Student: The surface this minibinder covers is a patch of helices and loops on the UPF0201 protein FFONT_1142, from Thermoprotei.

The target is: MEIPVKPTESEKNLALLVEKIMEPEEIYSEDLGIEKKIVARSKCISSLKKMHYLLRSERILDSARRYLKEGVADKMIVVMLHKQALAAGRISFVSEERESPLGAVKLYIYHDNPHDVIDWLAPPTRKGRPVFERGVPEPDCY

The starting binder is: MSEAMREILRRHLSRFSEEEQEELIRSFDVLFRMIRAADEDGSKSDEEIFDEVMRIALPLLAA

Predicted starting complex, target first:
């Protein structure tokens, strides 16, 4: 998970956004000169249980499934989230970084079977309800 | 957001450049609109939403 840090923003307080989506094993900042970002990492897919819960409580499974599928490249899922929506405790997907003022939150999910991860996070729905629920796909951790 | 709310916000942003203030005002306005849209009941006044925006976004600013 990566959070861009603008010069007008507090790194310390932006780091608190990580725990709204995931449970990090490691969190640090990178200063790349022209940009700075917070990086949060976990080896385990199950670290995303907060995201799993939020997608259901916000009733956005259909939208989330579409964004997640579009974000697949090989064994990686890449999606962008609206930074300030996350600060307000809500998940909002964006297609372009500019749709999120002050930069977009980027979520990178690696798995041997990325579509199984998508089925865990955002299963297909009927009448707004998931057709099925599954557990975290193995392996959970790398 | 109203122009009055934008003026209040600018007072909180005076430590930043004018260009930075414009970017921040745009970001606060987007958050305002998002909270307005999420208020399904329409129970929140514009002032209540602005107060919520300030509560969420001001702490994210650099000192």
């Amino acid at each position: 998970m990566e959070i861009p840090v603008k010069p007008t923003e507090s790194e310390k307080n932006l780091a608190l956004l990580v725990e709204k989506i995931m449970e990090p094993e490691e969190i640090y900042s990178e200063d790349l000169g022209i940009e700075k970002k917070i990086v949060a990492r976990s080896k385990c897919i199950s670290s995303l249980k907060k995201m799993h819960y939020l997608l259901r409580s916000e009733r956005i499974l259909d939208s989330a499934r579409r964004y997640l599928k579009e974000g697949v490249a090989d064994k990686m899922i890449v999606v962008m989230l609206h930074k300030q929506a996350l600060a307000a405790g809500r998940i909002s997907f964006v297609s372009e970084e500019r749709e999120s003022p002050l930069g977009a939150v980027k979520l990178y999910i690696y798995h041997d079977n990325p579509h199984d991860v998508i089925d865990w996070l955002a299963p297909p729905t009927r009448k707004g309800r998931p057709v099925f629920e599954r557990g975290v796909p193995e392996p959970d951790c790398y | 957001m109203s122009e009055a709310m934008r003026e209040i916000l600018r007072r909180h942003l005076s430590r930043f450049s004018e260009e930075e203030q414009e970017e921040l005002i745009r970001s606060f306005d987007v958050l305002f609109r998002m909270i307005r849209a999420a208020d399904e009941d329409g129970s929140k006044s514009d002032e209540e939403i602005f107060d919520e925006v300030m509560r969420i976004a001001l702490p994210l600013l650099a000192a």

How do they meet?

Tutor: Mainly through the binder's second and third helices and nearby loops. All structures and binding effects here are computed, and none is measured. Each mutant is built on and compared with the baseline, the best design so far. Mutations are always in the binder.

Student: What about glutamine in place of Ser27 with leucine in place of Ile56? Ser27 hydrogen-bonds to target Gln84 and touches Pro101 and Leu102, while Ile56 rests on target Ala87 and Ala88.

Tutor: The pair is predicted to impair binding severely. No reliable bound arrangement emerges. Glutamine may crowd the serine's site, but either mutation could be responsible.

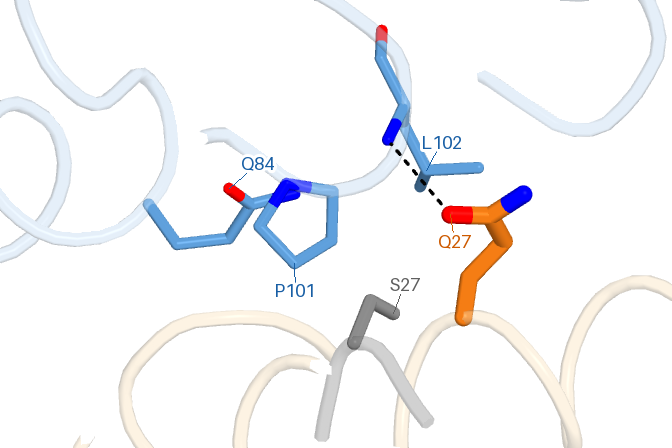
Glutamine in place of Ser27 near target Gln84, Pro101 and Leu102, with the old side chain gray, the new orange and target residues blue. Dashes in these pictures mark polar contacts in a single prediction; the description keeps to bonds found in a majority of the models.

Student: And leucine in place of Phe16, a loop residue against target Thr8?

Tutor: That is expected to hurt badly. The binder's placement becomes uncertain, suggesting that the phenylalanine ring supplies packing or loop support that leucine cannot.

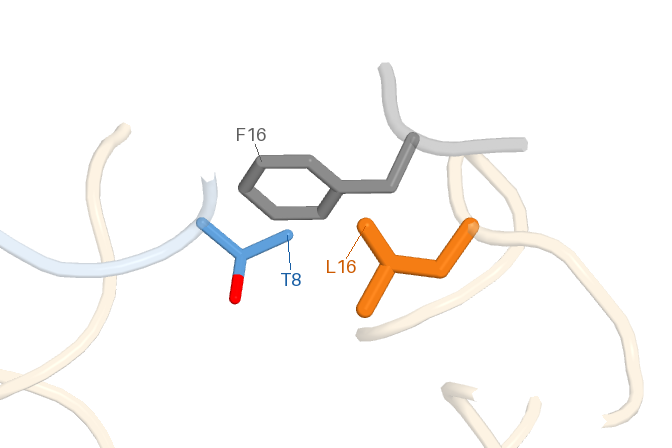
Leucine in place of Phe16, beside target Thr8.

Student: Met34, in the second helix, lies against target His82 and Ala85. What does glutamine in its place do?

Tutor: Predicted binding is essentially unchanged. Gln34 hydrogen-bonds to target Ser92, while binder Arg26 and Val30 reach target Pro101 and His82, respectively. These gains may offset the lost methionine packing.

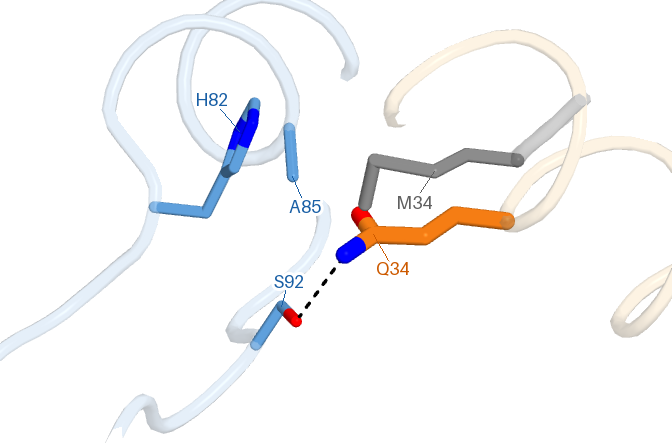
Glutamine in place of Met34, with target His82, Ala85 and Ser92.

Student: How about serine in place of Ala62, which touches target Thr8 and Glu9 and shares a backbone hydrogen bond with Thr8?

Tutor: It is expected to make little difference. The backbone bond stays, and serine adds hydrogen bonds to the backbone of target Pro7 and Thr8. Perhaps these merely replace bonds to water.

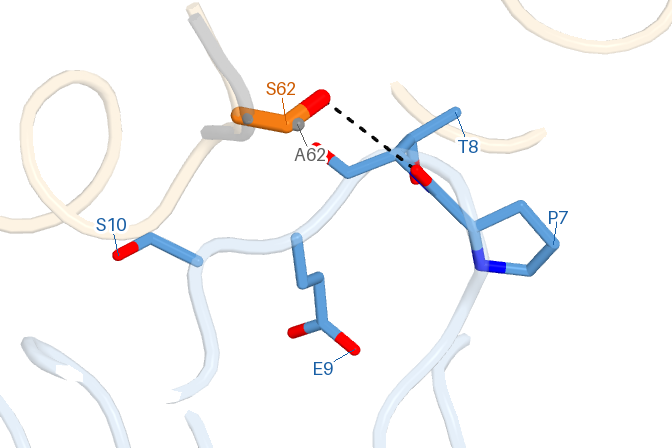
Serine in place of Ala62, with target Pro7, Thr8, Glu9 and Ser10.

Student: And isoleucine in place of Met34, the residue against target His82 and Ala85?

Tutor: This is predicted to improve binding greatly, and becomes the baseline. Ile34 contacts target Gln84 and Ala85, and binder Ala38 meets target Arg90, though binder Ser27 loses its hydrogen bond. A compact, branched hydrophobe probably fits here better than flexible methionine or glutamine.

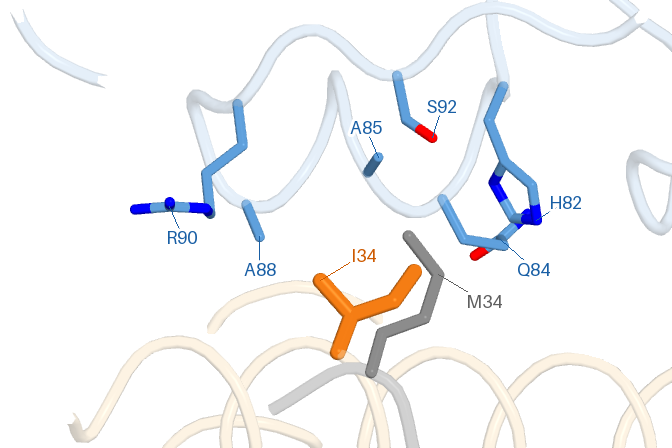
Isoleucine in place of Met34, with target His82, Gln84, Ala85, Ala88, Arg90 and Ser92.

Student: What about leucine in place of Ser27 and serine in place of Ile34? Ser27 now touches target Gln84 and Leu102, and Ile34 touches target Gln84 and Ala85.

Tutor: Together they are expected to hurt a great deal, leaving no dependable model of the complex. Crowding at 27 or lost hydrophobic packing at 34 could explain it.

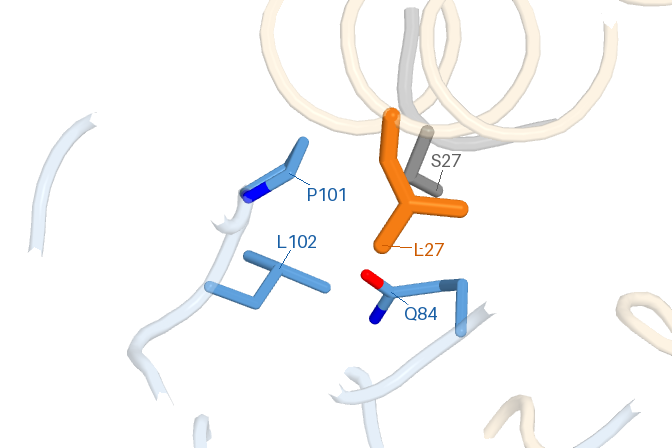
Leucine in place of Ser27, with target Gln84, Pro101 and Leu102.

Student: Take alanine in place of Glu19, serine in place of Val30, arginine in place of Glu40 and glutamate in place of Arg55. Only Val30 has a steady target contact, with Pro101.

Tutor: The set is expected to help, and all four are carried forward. Ser30 keeps that contact and hydrogen-bonds to target His82, while binder Ser27 regains its bond to target Gln84. Binder Ile34 shifts from target Gln84 to His82. The hydrogen bonds may outweigh Arg40's proximity to the similarly charged target Arg59, but no mutation can be credited alone.

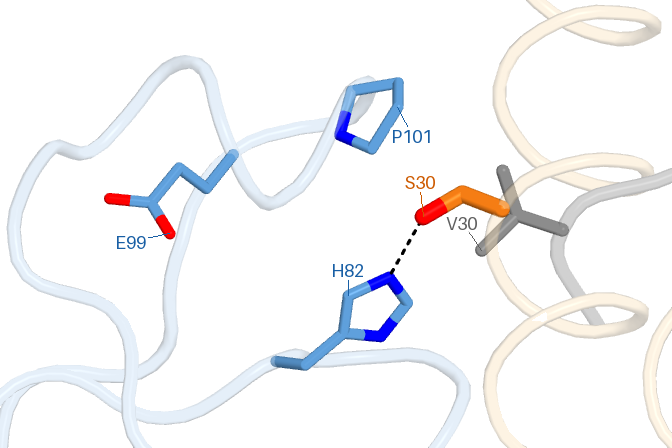
Serine in place of Val30, with target His82, Glu99 and Pro101.

Student: Now consider tyrosine in place of both Phe16 and Arg40, alanine in place of Leu61 and phenylalanine in place of Ala62. Phe16 touches target Thr8, Arg40 sits near target Arg59, Leu61 grazes target Thr8 through Ser10, and Ala62 lies along target Thr8 and Glu9.

Tutor: A large impairment of binding is predicted, and the binder cannot be placed reliably. A bulky ring at 62 might disrupt the backbone pairing, though the other mutations could contribute.

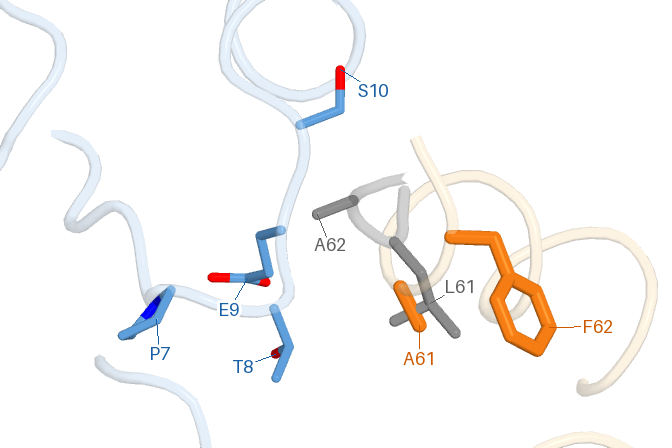
Phenylalanine in place of Ala62 and alanine in place of Leu61, with target Pro7, Thr8, Glu9 and Ser10.

Student: What of glycine in place of Leu31, which rests on target Gln84 and Ala85, plus proline in place of Ala38, which touches target Arg90?

Tutor: These are expected to hurt severely. No convincing complex appears. Glycine removes a packing side chain, and both new residues tend to destabilize helices, so the second helix may suffer.

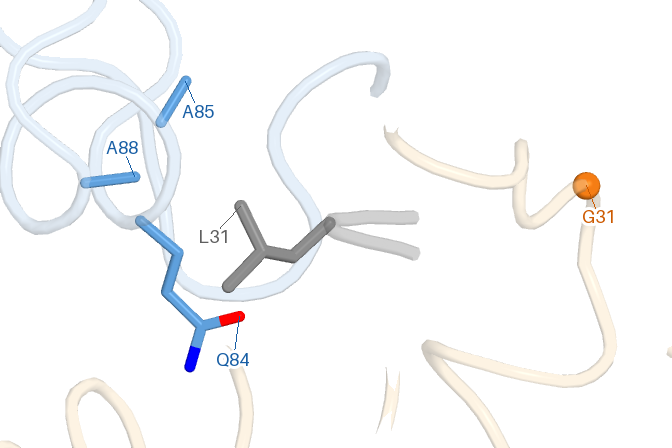
Glycine in place of Leu31, overlaid on the baseline's pose, with target Gln84, Ala85 and Ala88.

Student: And lysine in place of Glu23, next to target Leu102, with leucine in place of Ala38, next to target Arg90?

Tutor: The mutant is predicted to impair binding sharply. Both contacts persist, and binder Arg40 moves away from target Arg59, but Lys23 lies near target Lys6. Repulsion between the lysines is plausible, as is excess bulk at 38.

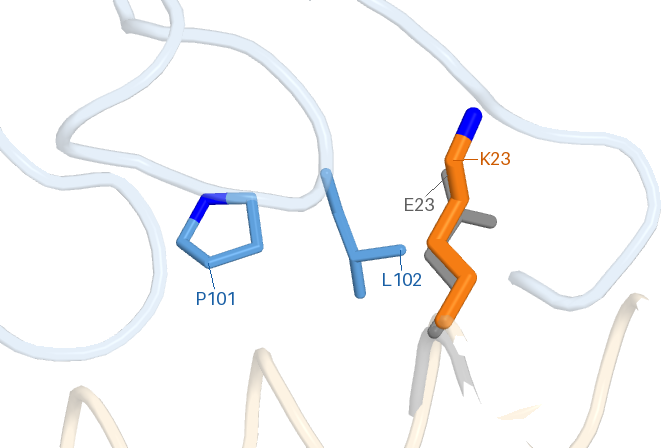
Lysine in place of Glu23, with target Pro101 and Leu102.

Student: Leu24 touches target Thr8 and Leu102. What happens with phenylalanine in its place?

Tutor: It is expected to hurt greatly. The ring touches the same residues, so the contacts don't explain the loss. Its shape may simply fit less well.

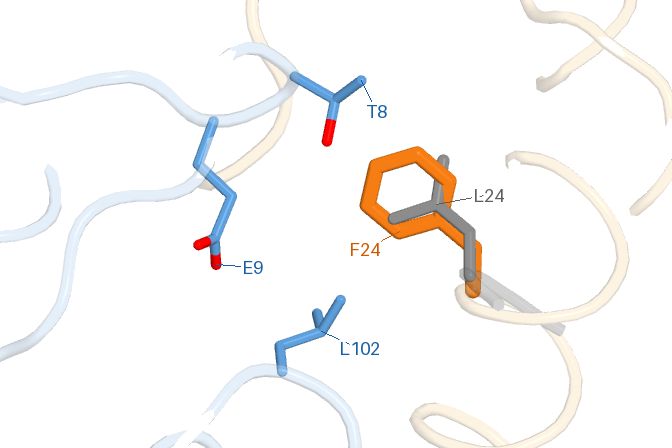
Phenylalanine in place of Leu24, with target Thr8, Glu9 and Leu102.

Student: How about tryptophan in place of Leu31, against target Gln84 and Ala85?

Tutor: Predicted binding is heavily impaired, with no trustworthy placement. The large ring probably cannot fit where leucine does against this target helix.

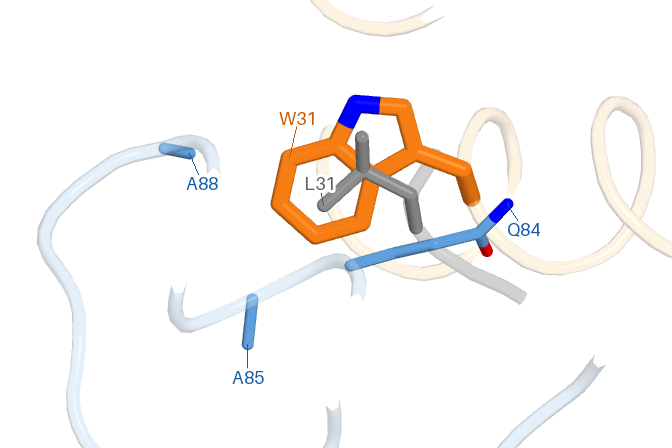
Tryptophan in place of Leu31, with target Gln84, Ala85 and Ala88.

Student: What about glutamine in place of Glu20, which touches target Thr8, and leucine in place of Ile35, which has no lasting target contact?

Tutor: This pair is predicted to improve binding and joins the baseline. Gln20 stays on Thr8, and Leu35 brushes target Ala88 and Arg90. Removing a negative charge near target Glu9 or adding a little packing might help, though the contacts settle neither.

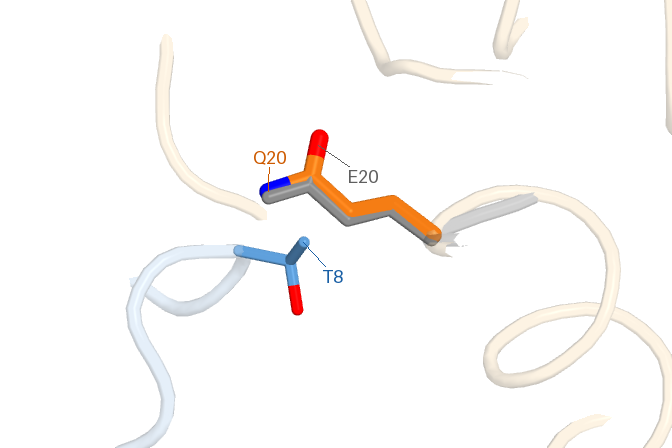
Glutamine in place of Glu20, beside target Thr8.

Student: And serine in place of Asp41, a loop residue with no steady target contact?

Tutor: No real change in binding is expected. Serine also stays clear of the target, which is probably why.

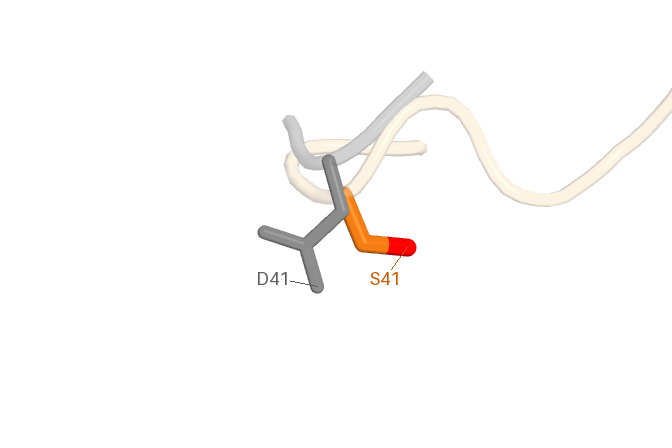
Serine in place of Asp41, with no target residue close enough to draw.

Student: Consider threonine in place of Ile34, arginine in place of Leu35, methionine in place of Ile56 and isoleucine in place of Leu60. On the target, Ile34 touches His82 and Ala85, Leu35 skims Ala88 and Arg90, and Ile56 meets Ala87 and Ala88. Leu60 contacts target Asn13 and Leu14, with a backbone bond to Ser10.

Tutor: The combination is expected to hurt badly, and its position on the target is unresolved. Several hydrophobic contacts change at once, and arginine might repel target Arg90, so the cause is uncertain.

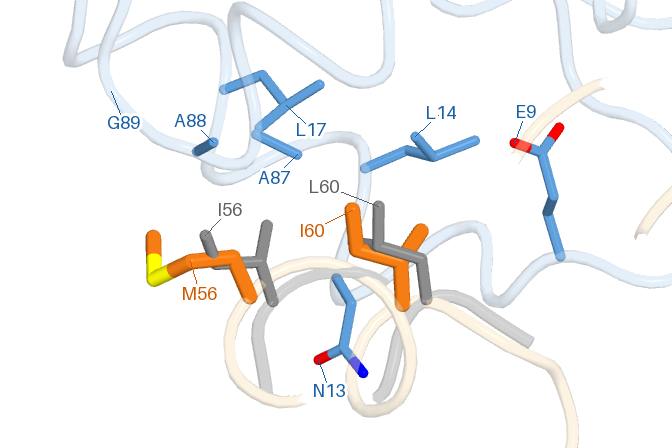
Isoleucine in place of Leu60 and methionine in place of Ile56, with target Glu9, Asn13, Leu14, Leu17, Ala87, Ala88 and Gly89.

Student: What about glutamine in place of Met5, in the first helix, with no stable target contact?

Tutor: Binding is predicted to stay about level. Glutamine makes no steady contact either, so the position likely matters little to the interface.

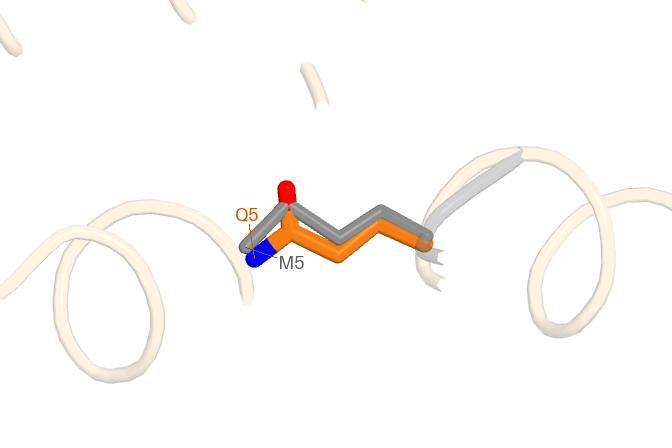
Glutamine in place of Met5, with no target residue near enough to show.

Student: And lysine in place of Leu31, on target Gln84 and Ala85?

Tutor: That is expected to hurt severely, yielding no credible bound model. Burying a charge is costly, and together with the tryptophan and glycine mutants, this suggests a need for a medium-sized hydrophobe.

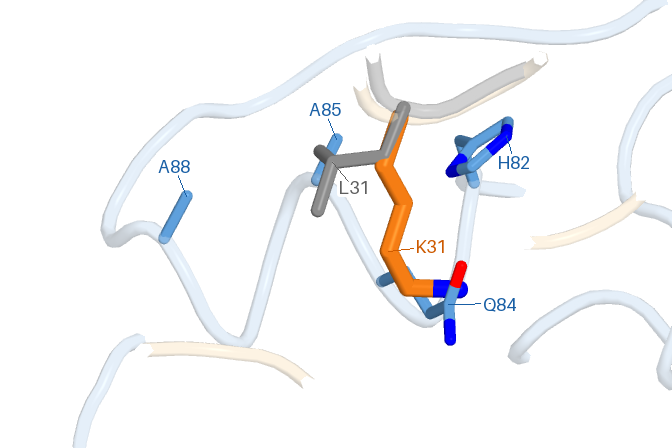
Lysine in place of Leu31, overlaid on the baseline's pose, with target His82, Gln84, Ala85 and Ala88.

Student: Which design comes out best overall?

Tutor: The one carrying Ala19, Gln20, Ser30, Ile34, Leu35, Arg40 and Glu55. It is predicted to bind far better than the start, with a confidently modelled interface.

Its sequence is: MSEAMREILRRHLSRFSEAQQEELIRSFDSLFRILRAADRDGSKSDEEIFDEVMEIALPLLAA

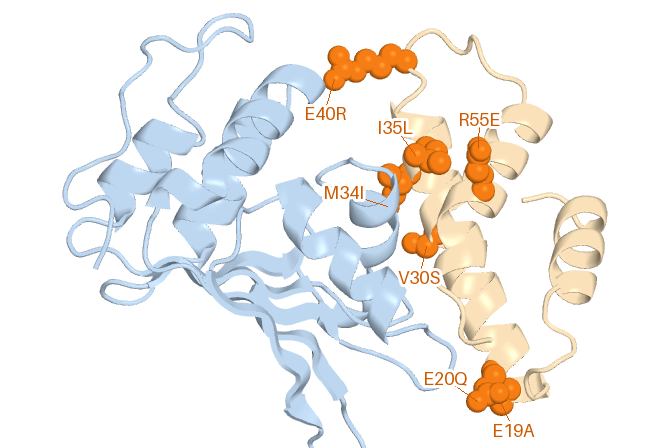
The whole final complex, with the target pale blue, the binder pale orange and side chains that differ from the start as orange spheres.

Student: So what does this target want from a binder?

Tutor: The predictions favor medium-sized hydrophobes along the binder's second helix: Leu24 against target Thr8 and Leu102, and Leu31 and Ile34 around target Ala85. They also favor keeping binder Phe16 beside target Thr8.

With less certainty, since these changed only in groups, they favor small polar residues at binder 27 and 30, bonding to target Gln84 and His82, and keeping binder Ile56 and Leu60 on their hydrophobic partners. Alanine or serine at binder 62 preserves the backbone pairing with target Thr8.

They disfavor large rings at binder 24 and 31, lysine at 31 and leucine at 16. Positive charge at 23 and helix breakers in the second helix are also suspect, though neither appears on its own.